The target is the DUF3221 domain-containing protein from Chryseomicrobium aureum, possibly a single domain of it.

Target sequence: MKMQWLYILVVIFFLAGCQQSTQGNDEMDYLTYEGTIAAVEDGRFLVVNGASEDDIETLEPLEIVLKHNKGVWFTYEALDELSTGMTVRVMHEGSEDSLPGYGEAVEVEVLQDVD

Starting nanobody (VHH), numbered sequentially rather than by an antibody scheme: EVQLVESGGGLVQPGGSLRLSCAASGRTSGTYIMGWYRQAPGKGRELVAGILNTSGFAGYADSVKGRFTISRDNAKNTLYLQMNSLRPEDTAVYYCAFIVFLKSGDPLRPYTYWGQGTLVTVSS

Structure prediction before any mutation:
């Protein structure tokens, strides 16, 4: 049956949309923040660059921020996929120049799960 | 409303010491960081040292650990920064700040009260 031709049609459709793949330039305008999730609350999560699992287990979230002198709260809707201790890369459009900062996550990439 | 007034800045030689004070007036509730920020020419503002009002946990930027000490006198509503072993790279405007974290309202952001700043110059 036409399984091989179905793959060809999907590939051709992607190639025919070359200008649309370059339309991903909007993603190139986003900023990134990498770190460990230190807290997950209603509607938001805290990311601290350099935080360890021991920090997560022994300190309150704002203590972790103060210990590392880093951190950003991000609002996000898909929180059910996120847990404290995960290492993530957060795509965002900007954050407050405060500590911790505050911003809105557009997308979150999990770099290392906690297992 | 919170008002913050810094004092204690000045010119000092490398290796010297200064003590910054921040007199706070007004009221705030909830969790907040009482902090000292600095801004060097051409750089962003950074937290130098902060202390939580709830636990008293204090944190420091790596560049000042072991040299700077943050403390608070609750009876006088005064925040202090003791700066020892000063270096030319510590030259900056230092700001007292209270960063207030609201517990309600997910679109709400922390609100920061700022002092006017006090200049610290470390030069021979």
């Amino acid at each position: 049956m036409k399984m091989q031709w179905l793959y060809i049609l999907v590939v051709i459709f992607f190639l025919a949309g070359c200008q649309q793949s370059t339309q991903g330039n909007d993603e190139m305008d986003y900023l990134t923040y990498e770190g460990t999730i230190a807290a997950v609350e209603d509607g938001r999560f805290l990311v601290v660059n350099g935080a360890s699992e021991d920090d997560i287990e022994t300190l309150e979230p704002l203590e972790i921020v103060l210990k590392h002198n880093k951190g950003v709260w991000f609002t996000y809707e898909a929180l059910d996929e996120l847990s404290t201790g995960m290492t993530v890369r957060v795509m965002h459009e900007g954050s407050e120049d405060s500590l911790p900062g505050y911003g809105e996550a557009v997308e979150v990439e999990v770099l290392q799960d906690v297992d | 409303e919170v008002q913050l007034v810094e004092s204690g800045g000045g010119l000092v030689q490398p290796g010297g010491s200064l003590r910054l004070s921040c007199a706070a007036s007004g009221r705030t509730s909830g969790t907040y960081i009482m902090g000292w920020y600095r801004q060097a020419p051409g750089k962003g503002r950074e937290l130098v040292a902060g202390i939580l009002n709830t636990s008293g946990f204090a944190g420091y930027a790596d560049s000042v650990k072991g040299r700077f000490t943050i403390s608070r006198d609750n009876a006088k509503n005064t925040l202090y920064l003791q700066m020892n072993s000063l270096r030319p790279e510590d030259t900056a405007v230092y700001y007292c700040a209270f960063i207030v974290f609201l517990k309600s309202g997910d679109p709400l952001r922390p609100y920061t009260y700022w002092g006017q700043g006090t200049l610290v110059t470390v030069s021979s």

All structures and binding effects described here are computed, and none has been measured.

The predicted consequence of G59L, in the binder's CDR2, is greatly weakened binding. Gly59 only grazes target Leu66, and with leucine in its place no reliable model of the complex emerges. The branched side chain may be too large for this space. The starting sequence remains the working design.

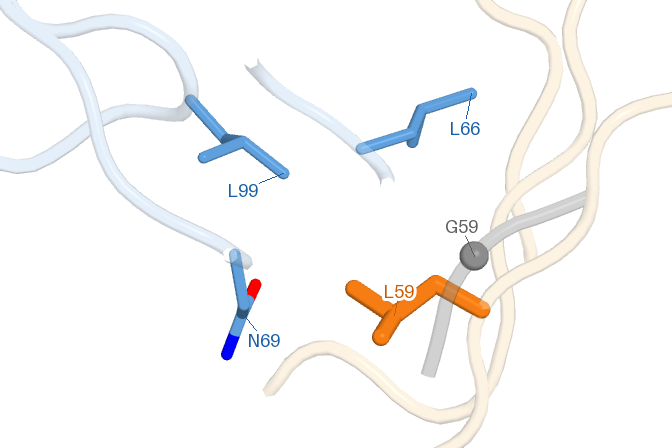
G59L is shown with target Leu66, Asn69 and Leu99, with the old side chain gray, the new one orange and target residues blue. Only one of the repeated predictions is pictured each time, with dashes for its possible hydrogen bonds; only those that persist from model to model count as bonds in the text.

For binding to the target, G59S is predicted to be beneficial. Ser59 rests against target Leu66 and hydrogen-bonds to its backbone, where glycine made almost no contact. A small hydroxyl side chain appears to reach the target without crowding it. This becomes the working design.

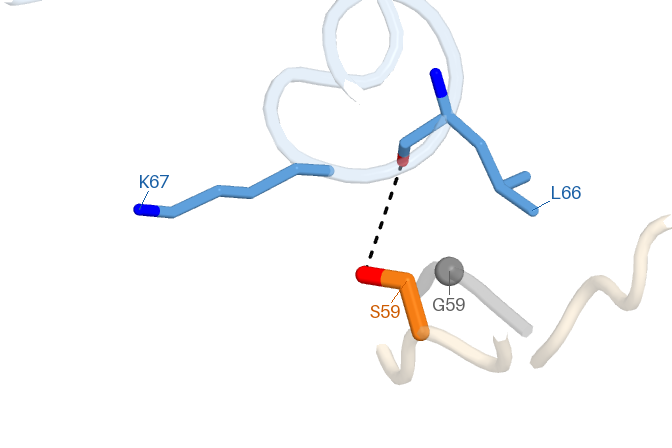
G59S is shown with target Leu66 and Lys67.

When L108I is applied in CDR3, binding should persist essentially unchanged. Leu108 lies against target Arg44 and Trp73, while isoleucine keeps Arg44 and exchanges Trp73 for Tyr102. Trading one aromatic neighbor for another seems to be an even swap, and the mutation is not retained.

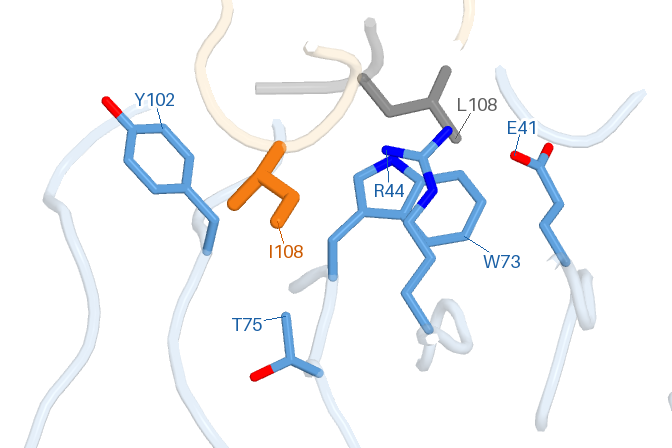
L108I is shown with target Glu41, Arg44, Trp73, Thr75 and Tyr102.

When F57D is introduced in CDR2, the modelled complex is weaker. Phe57 covers target Leu59, Glu63, Leu66 and Lys67. Aspartate gives up this packing and places a negative charge near Glu63, which probably repels it. The binder shifts, gaining contacts through its Ile33 and Tyr37 but losing others, including the hydrogen bond from its Ser55 to target Glu63. The working design keeps Phe57.

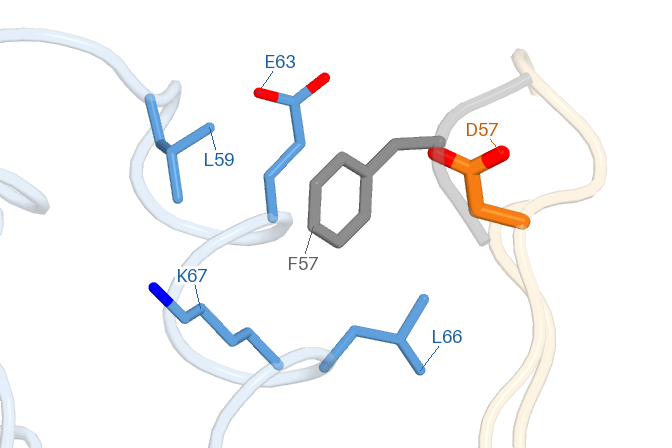
F57D is shown with target Leu59, Glu63, Leu66 and Lys67.

Predicted binding, given L52F and S59Y together in CDR2, drops sharply. In the working design, Leu52 sits against target Leu62 and Glu63, and Ser59 bonds to the backbone of target Leu66. With both enlarged to aromatic rings, the binder cannot be placed with confidence. Crowding is plausible, but it cannot be assigned to either mutation, and neither is kept.

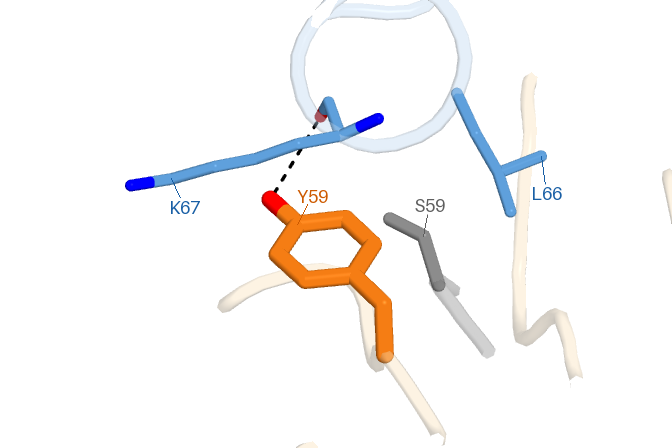
S59Y is shown with target Leu66 and Lys67.

Once F57Y and D106R are made, the binder is expected to grip the target more loosely than the working design does. Tyr57 retains the contacts with target Glu63, Leu66 and Lys67 but loses Leu59. In CDR3, Asp106 forms a salt bridge with target Arg44 and a hydrogen bond to target Tyr102, whereas Arg106 makes no lasting contact. Reversing the charge beside an arginine could explain the decline, although the mutations are not tested separately. Both are discarded.

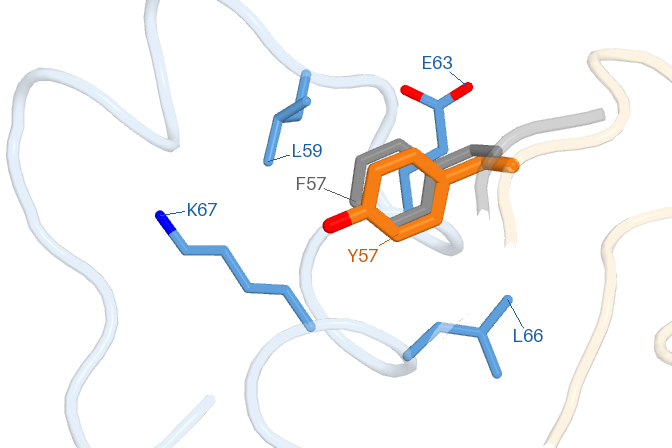
F57Y is shown with target Leu59, Glu63, Leu66 and Lys67.

The computed consequence of R109K, in CDR3, is preserved binding. Lysine still leans on target Tyr102 but lacks the salt bridge that Arg109 makes with target Glu96. That ion pair therefore seems to add little, at least while the position remains positively charged. Arg109 stays.

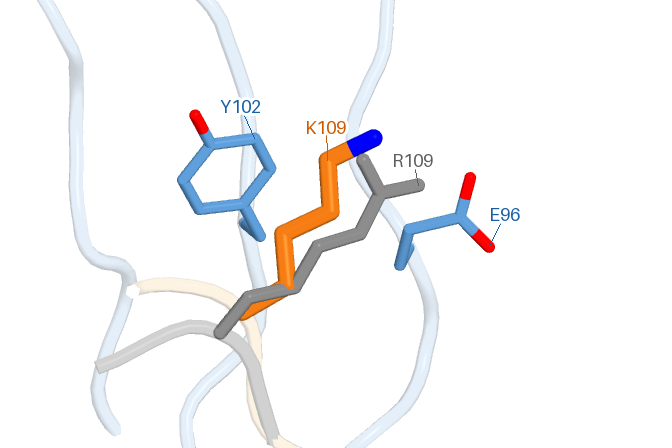
R109K is shown with target Glu96 and Tyr102.

For binding to the target, F101H in CDR3 is predicted to be beneficial. Phe101 packs against target Leu62, while the smaller, more polar histidine only brushes target Arg44 in this model. These contacts do not explain the gain. His101 joins Ser59 in the working design.

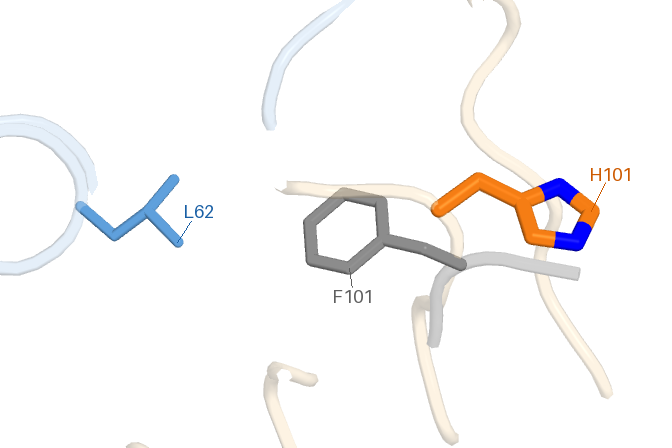
F101H is shown with target Leu62.

When L52N is applied, binding should weaken greatly. The packing of Leu52 on target Leu62 and Glu63 gives way to a design with no dependable binding position. Asparagine is close to leucine in size but polar, which suggests that this part of the target helix needs a hydrophobic partner. Leu52 is kept.

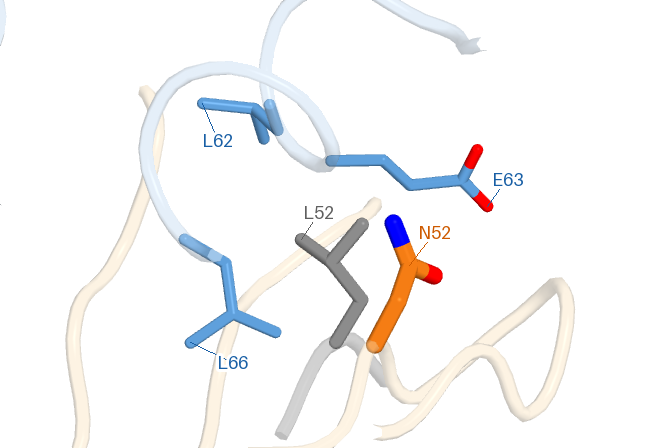
L52N is shown with target Leu62, Glu63 and Leu66.

When K103T is introduced in CDR3, the predicted complex is about as tight as before. Neither lysine nor threonine engages the target consistently, so the lost charge and length probably matter little. The working design is unchanged.

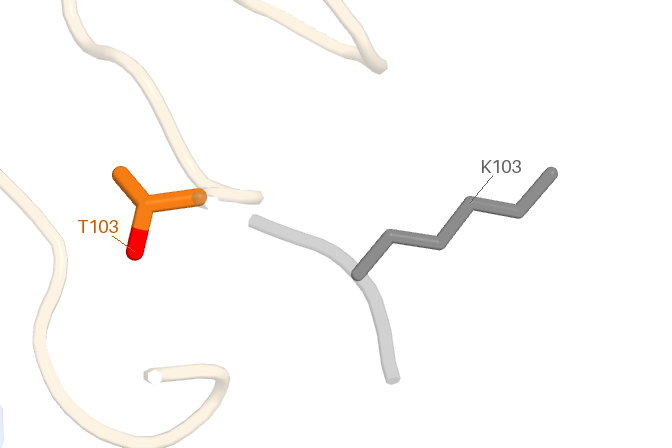
K103T is shown with the old binder laid onto the new pose and no target residue near enough to draw.

Predicted binding, given L102P in CDR3, stays roughly level. Leucine and proline both make only glancing contact with target Arg44. The loop evidently tolerates proline's restricted backbone without benefiting from it here, and the mutation is set aside.

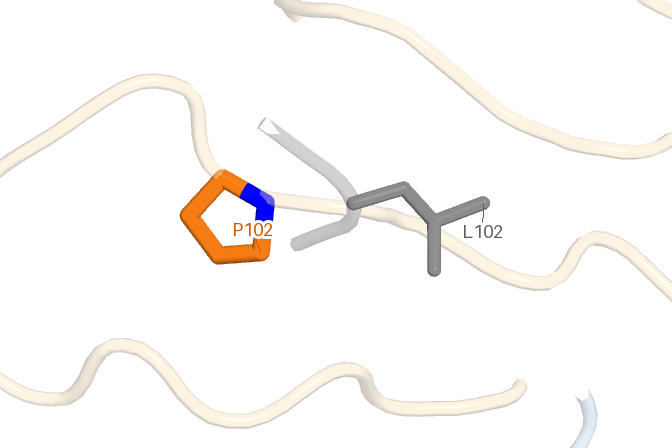
L102P is shown with the old binder laid onto the new pose and no target residue near enough to draw.

Once F57R is made, the binder is expected to hold the target far more loosely than the working design does. Arginine forms a salt bridge with target Glu63, and binder Leu108 picks up target Thr75, but the contacts of Phe57 with target Leu66 and Lys67 disappear. Taken with F57D, this suggests that neither charge can replace a ring lying across the helix. Phe57 remains.

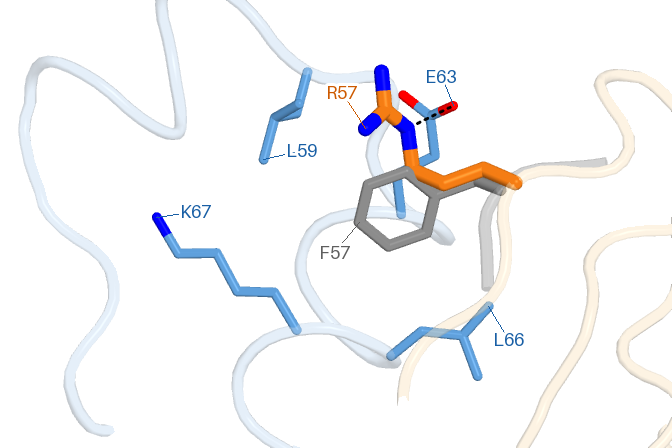
F57R is shown with target Leu59, Glu63, Leu66 and Lys67.

The predicted consequence of I51L with L52F, both in CDR2, is greatly weakened binding. Ile51 hardly reaches target Leu66, while Leu52 packs against target Leu62 and Glu63. The double mutant yields no convincing complex and is dropped. Both designs containing L52F behave this way, which casts suspicion on the larger ring, but it is never tested alone.

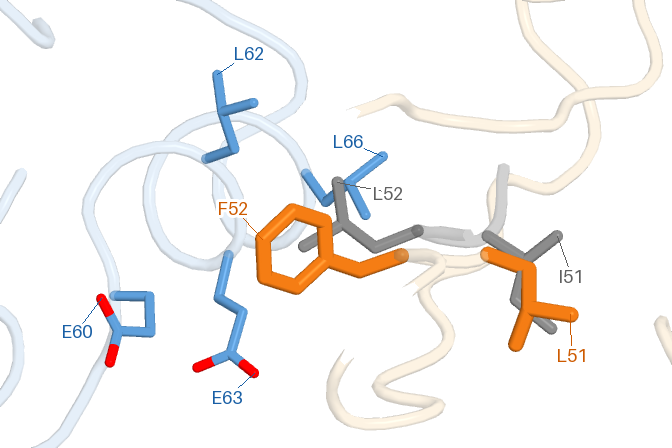
I51L and L52F are shown with target Glu60, Leu62, Glu63 and Leu66.

For binding to the target, the CDR3 pair L108A and P110D is predicted to be strongly detrimental. Ala108 loses the packing and backbone hydrogen bond that Leu108 makes with target Arg44. Asp110 gives up proline's contact with target Tyr102 and merely skims target Ser98 and Pro100. Binder Arg109 also leaves Tyr102, and binder Ser59 loses its hydrogen bond. Removing two nonpolar supports probably unsettles the wider interface, though their separate shares are unknown. Neither mutation is kept.

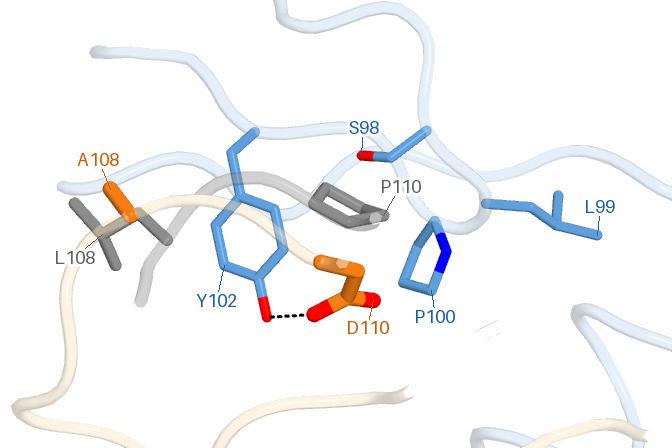
L108A and P110D are shown with target Ser98, Leu99, Pro100 and Tyr102, with the old binder laid onto the new pose.

When I33T in CDR1 and L102P in CDR3 are applied together, binding should strengthen. Ile33 lies against target Leu99, whereas the smaller Thr33 meets target Leu66. Binder Pro102 now makes a backbone hydrogen bond to target Arg44, which leucine scarcely reached, and binder Pro110 gains target Trp73. Because L102P alone is neutral in the same background, the gain appears to need I33T, either by itself or in cooperation with the proline. Both enter the working design.

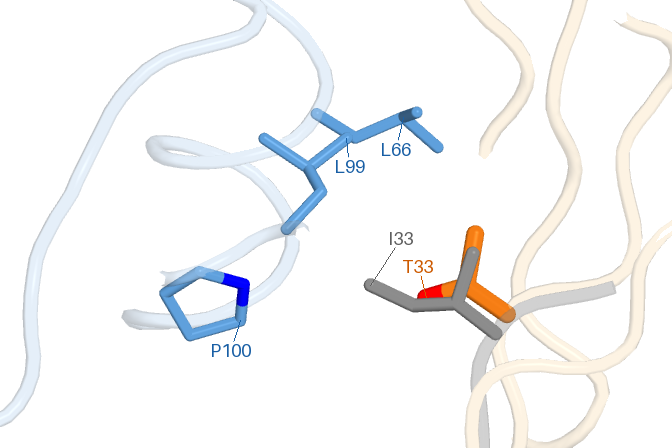
I33T is shown with target Leu66, Leu99 and Pro100.

When S29F is introduced in CDR1, the modelled complex is much weaker. Neither residue has a persistent target contact, yet binder Ile99 parts from target Leu99 and binder Pro110 from target Trp73. Direct contacts offer no explanation, although an indirect effect on loop shape is possible. Ser29 stays.

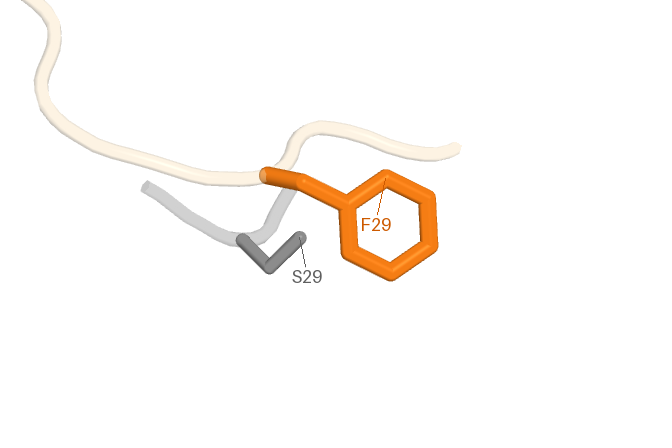
S29F is shown with no target residue near enough to draw.

Predicted binding, given F57R in the updated working design, drops steeply. Phe57 still spans target Glu63, Leu66 and Lys67, and this time the arginine variant has no credible placement on the target. The preference for the ring thus holds in both backgrounds, and Phe57 is retained.

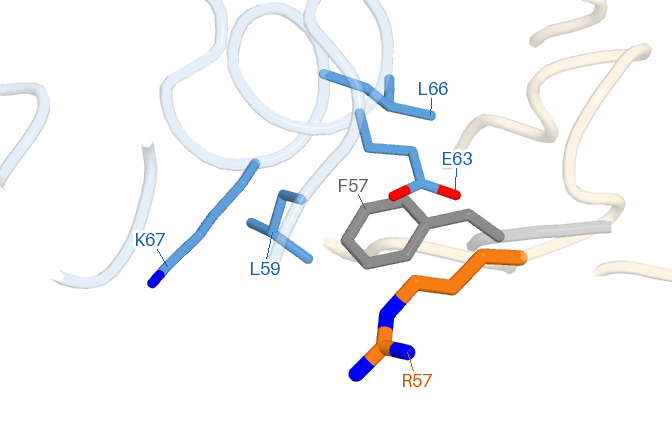
F57R is shown with target Leu59, Glu63, Leu66 and Lys67, with the variant laid onto the earlier design's pose.

Once T112Y is made in CDR3, the binder is expected to grip the target less tightly than the working design does. Thr112 just reaches target Ser98, while tyrosine packs against it and hydrogen-bonds to the backbone of target Leu99. Binder Thr31 also gains target Leu62. However, the binder loses the packing of Ile99 on target Leu99 and of Pro110 on target Trp73, along with the backbone hydrogen bond from Leu108 to target Arg44. These losses apparently outweigh the gains, and Thr112 is kept.

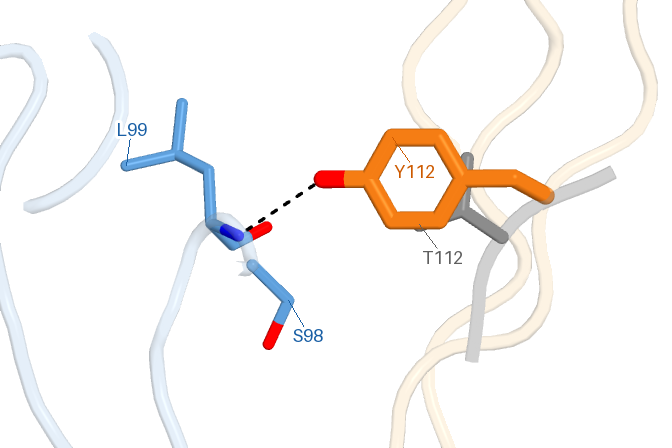
T112Y is shown with target Ser98 and Leu99.

The best design overall carries I33T, G59S, F101H and L102P. It has a confidently modelled interface and is predicted to bind far better than the starting nanobody.

Final sequence: EVQLVESGGGLVQPGGSLRLSCAASGRTSGTYTMGWYRQAPGKGRELVAGILNTSGFASYADSVKGRFTISRDNAKNTLYLQMNSLRPEDTAVYYCAFIVHPKSGDPLRPYTYWGQGTLVTVSS

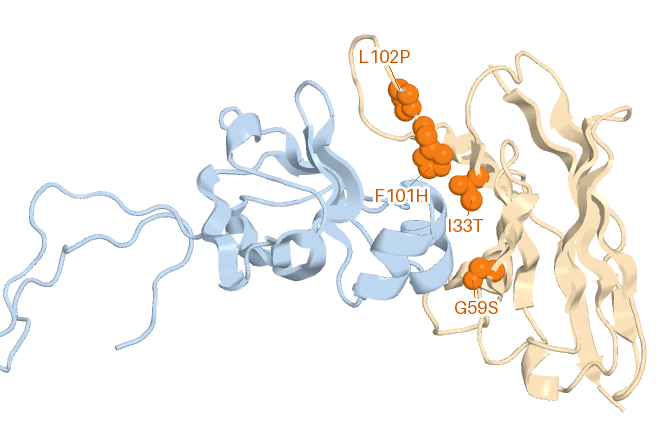
The final complex is shown with the target pale blue, the binder pale orange and the side chains that differ from the start as orange spheres.

On the target helix bearing Leu62, Glu63, Leu66 and Lys67, the predictions favor closely fitted, uncharged side chains. The binder supplies an aliphatic Leu52, an aromatic Phe57 and a small Ser59 that bonds to the backbone of target Leu66, while its Ser55 hydrogen-bonds to target Glu63. Histidine is preferred to phenylalanine at binder position 101 and contacts target Leu62 in the final model. Thr33 is favored in combination with Pro102.

Around target Arg44, Trp73, Pro100 and Tyr102, the predictions favor nonpolar packing supported by hydrogen bonds. Binder position 108 accepts leucine or isoleucine, Pro110 lies against the target's rings, and the backbones of binder Pro102 and Leu108 bond to Arg44. Binder position 109 tolerates arginine or lysine.

The predictions disfavor a charge at binder position 57, polar asparagine at 52, and bulky replacements at 29, 59 and 112. L52F, D106R, L108A and P110D also warrant caution, although each appears only in paired mutations. A new salt bridge or hydrogen bond is not expected to help when it comes at the cost of established packing.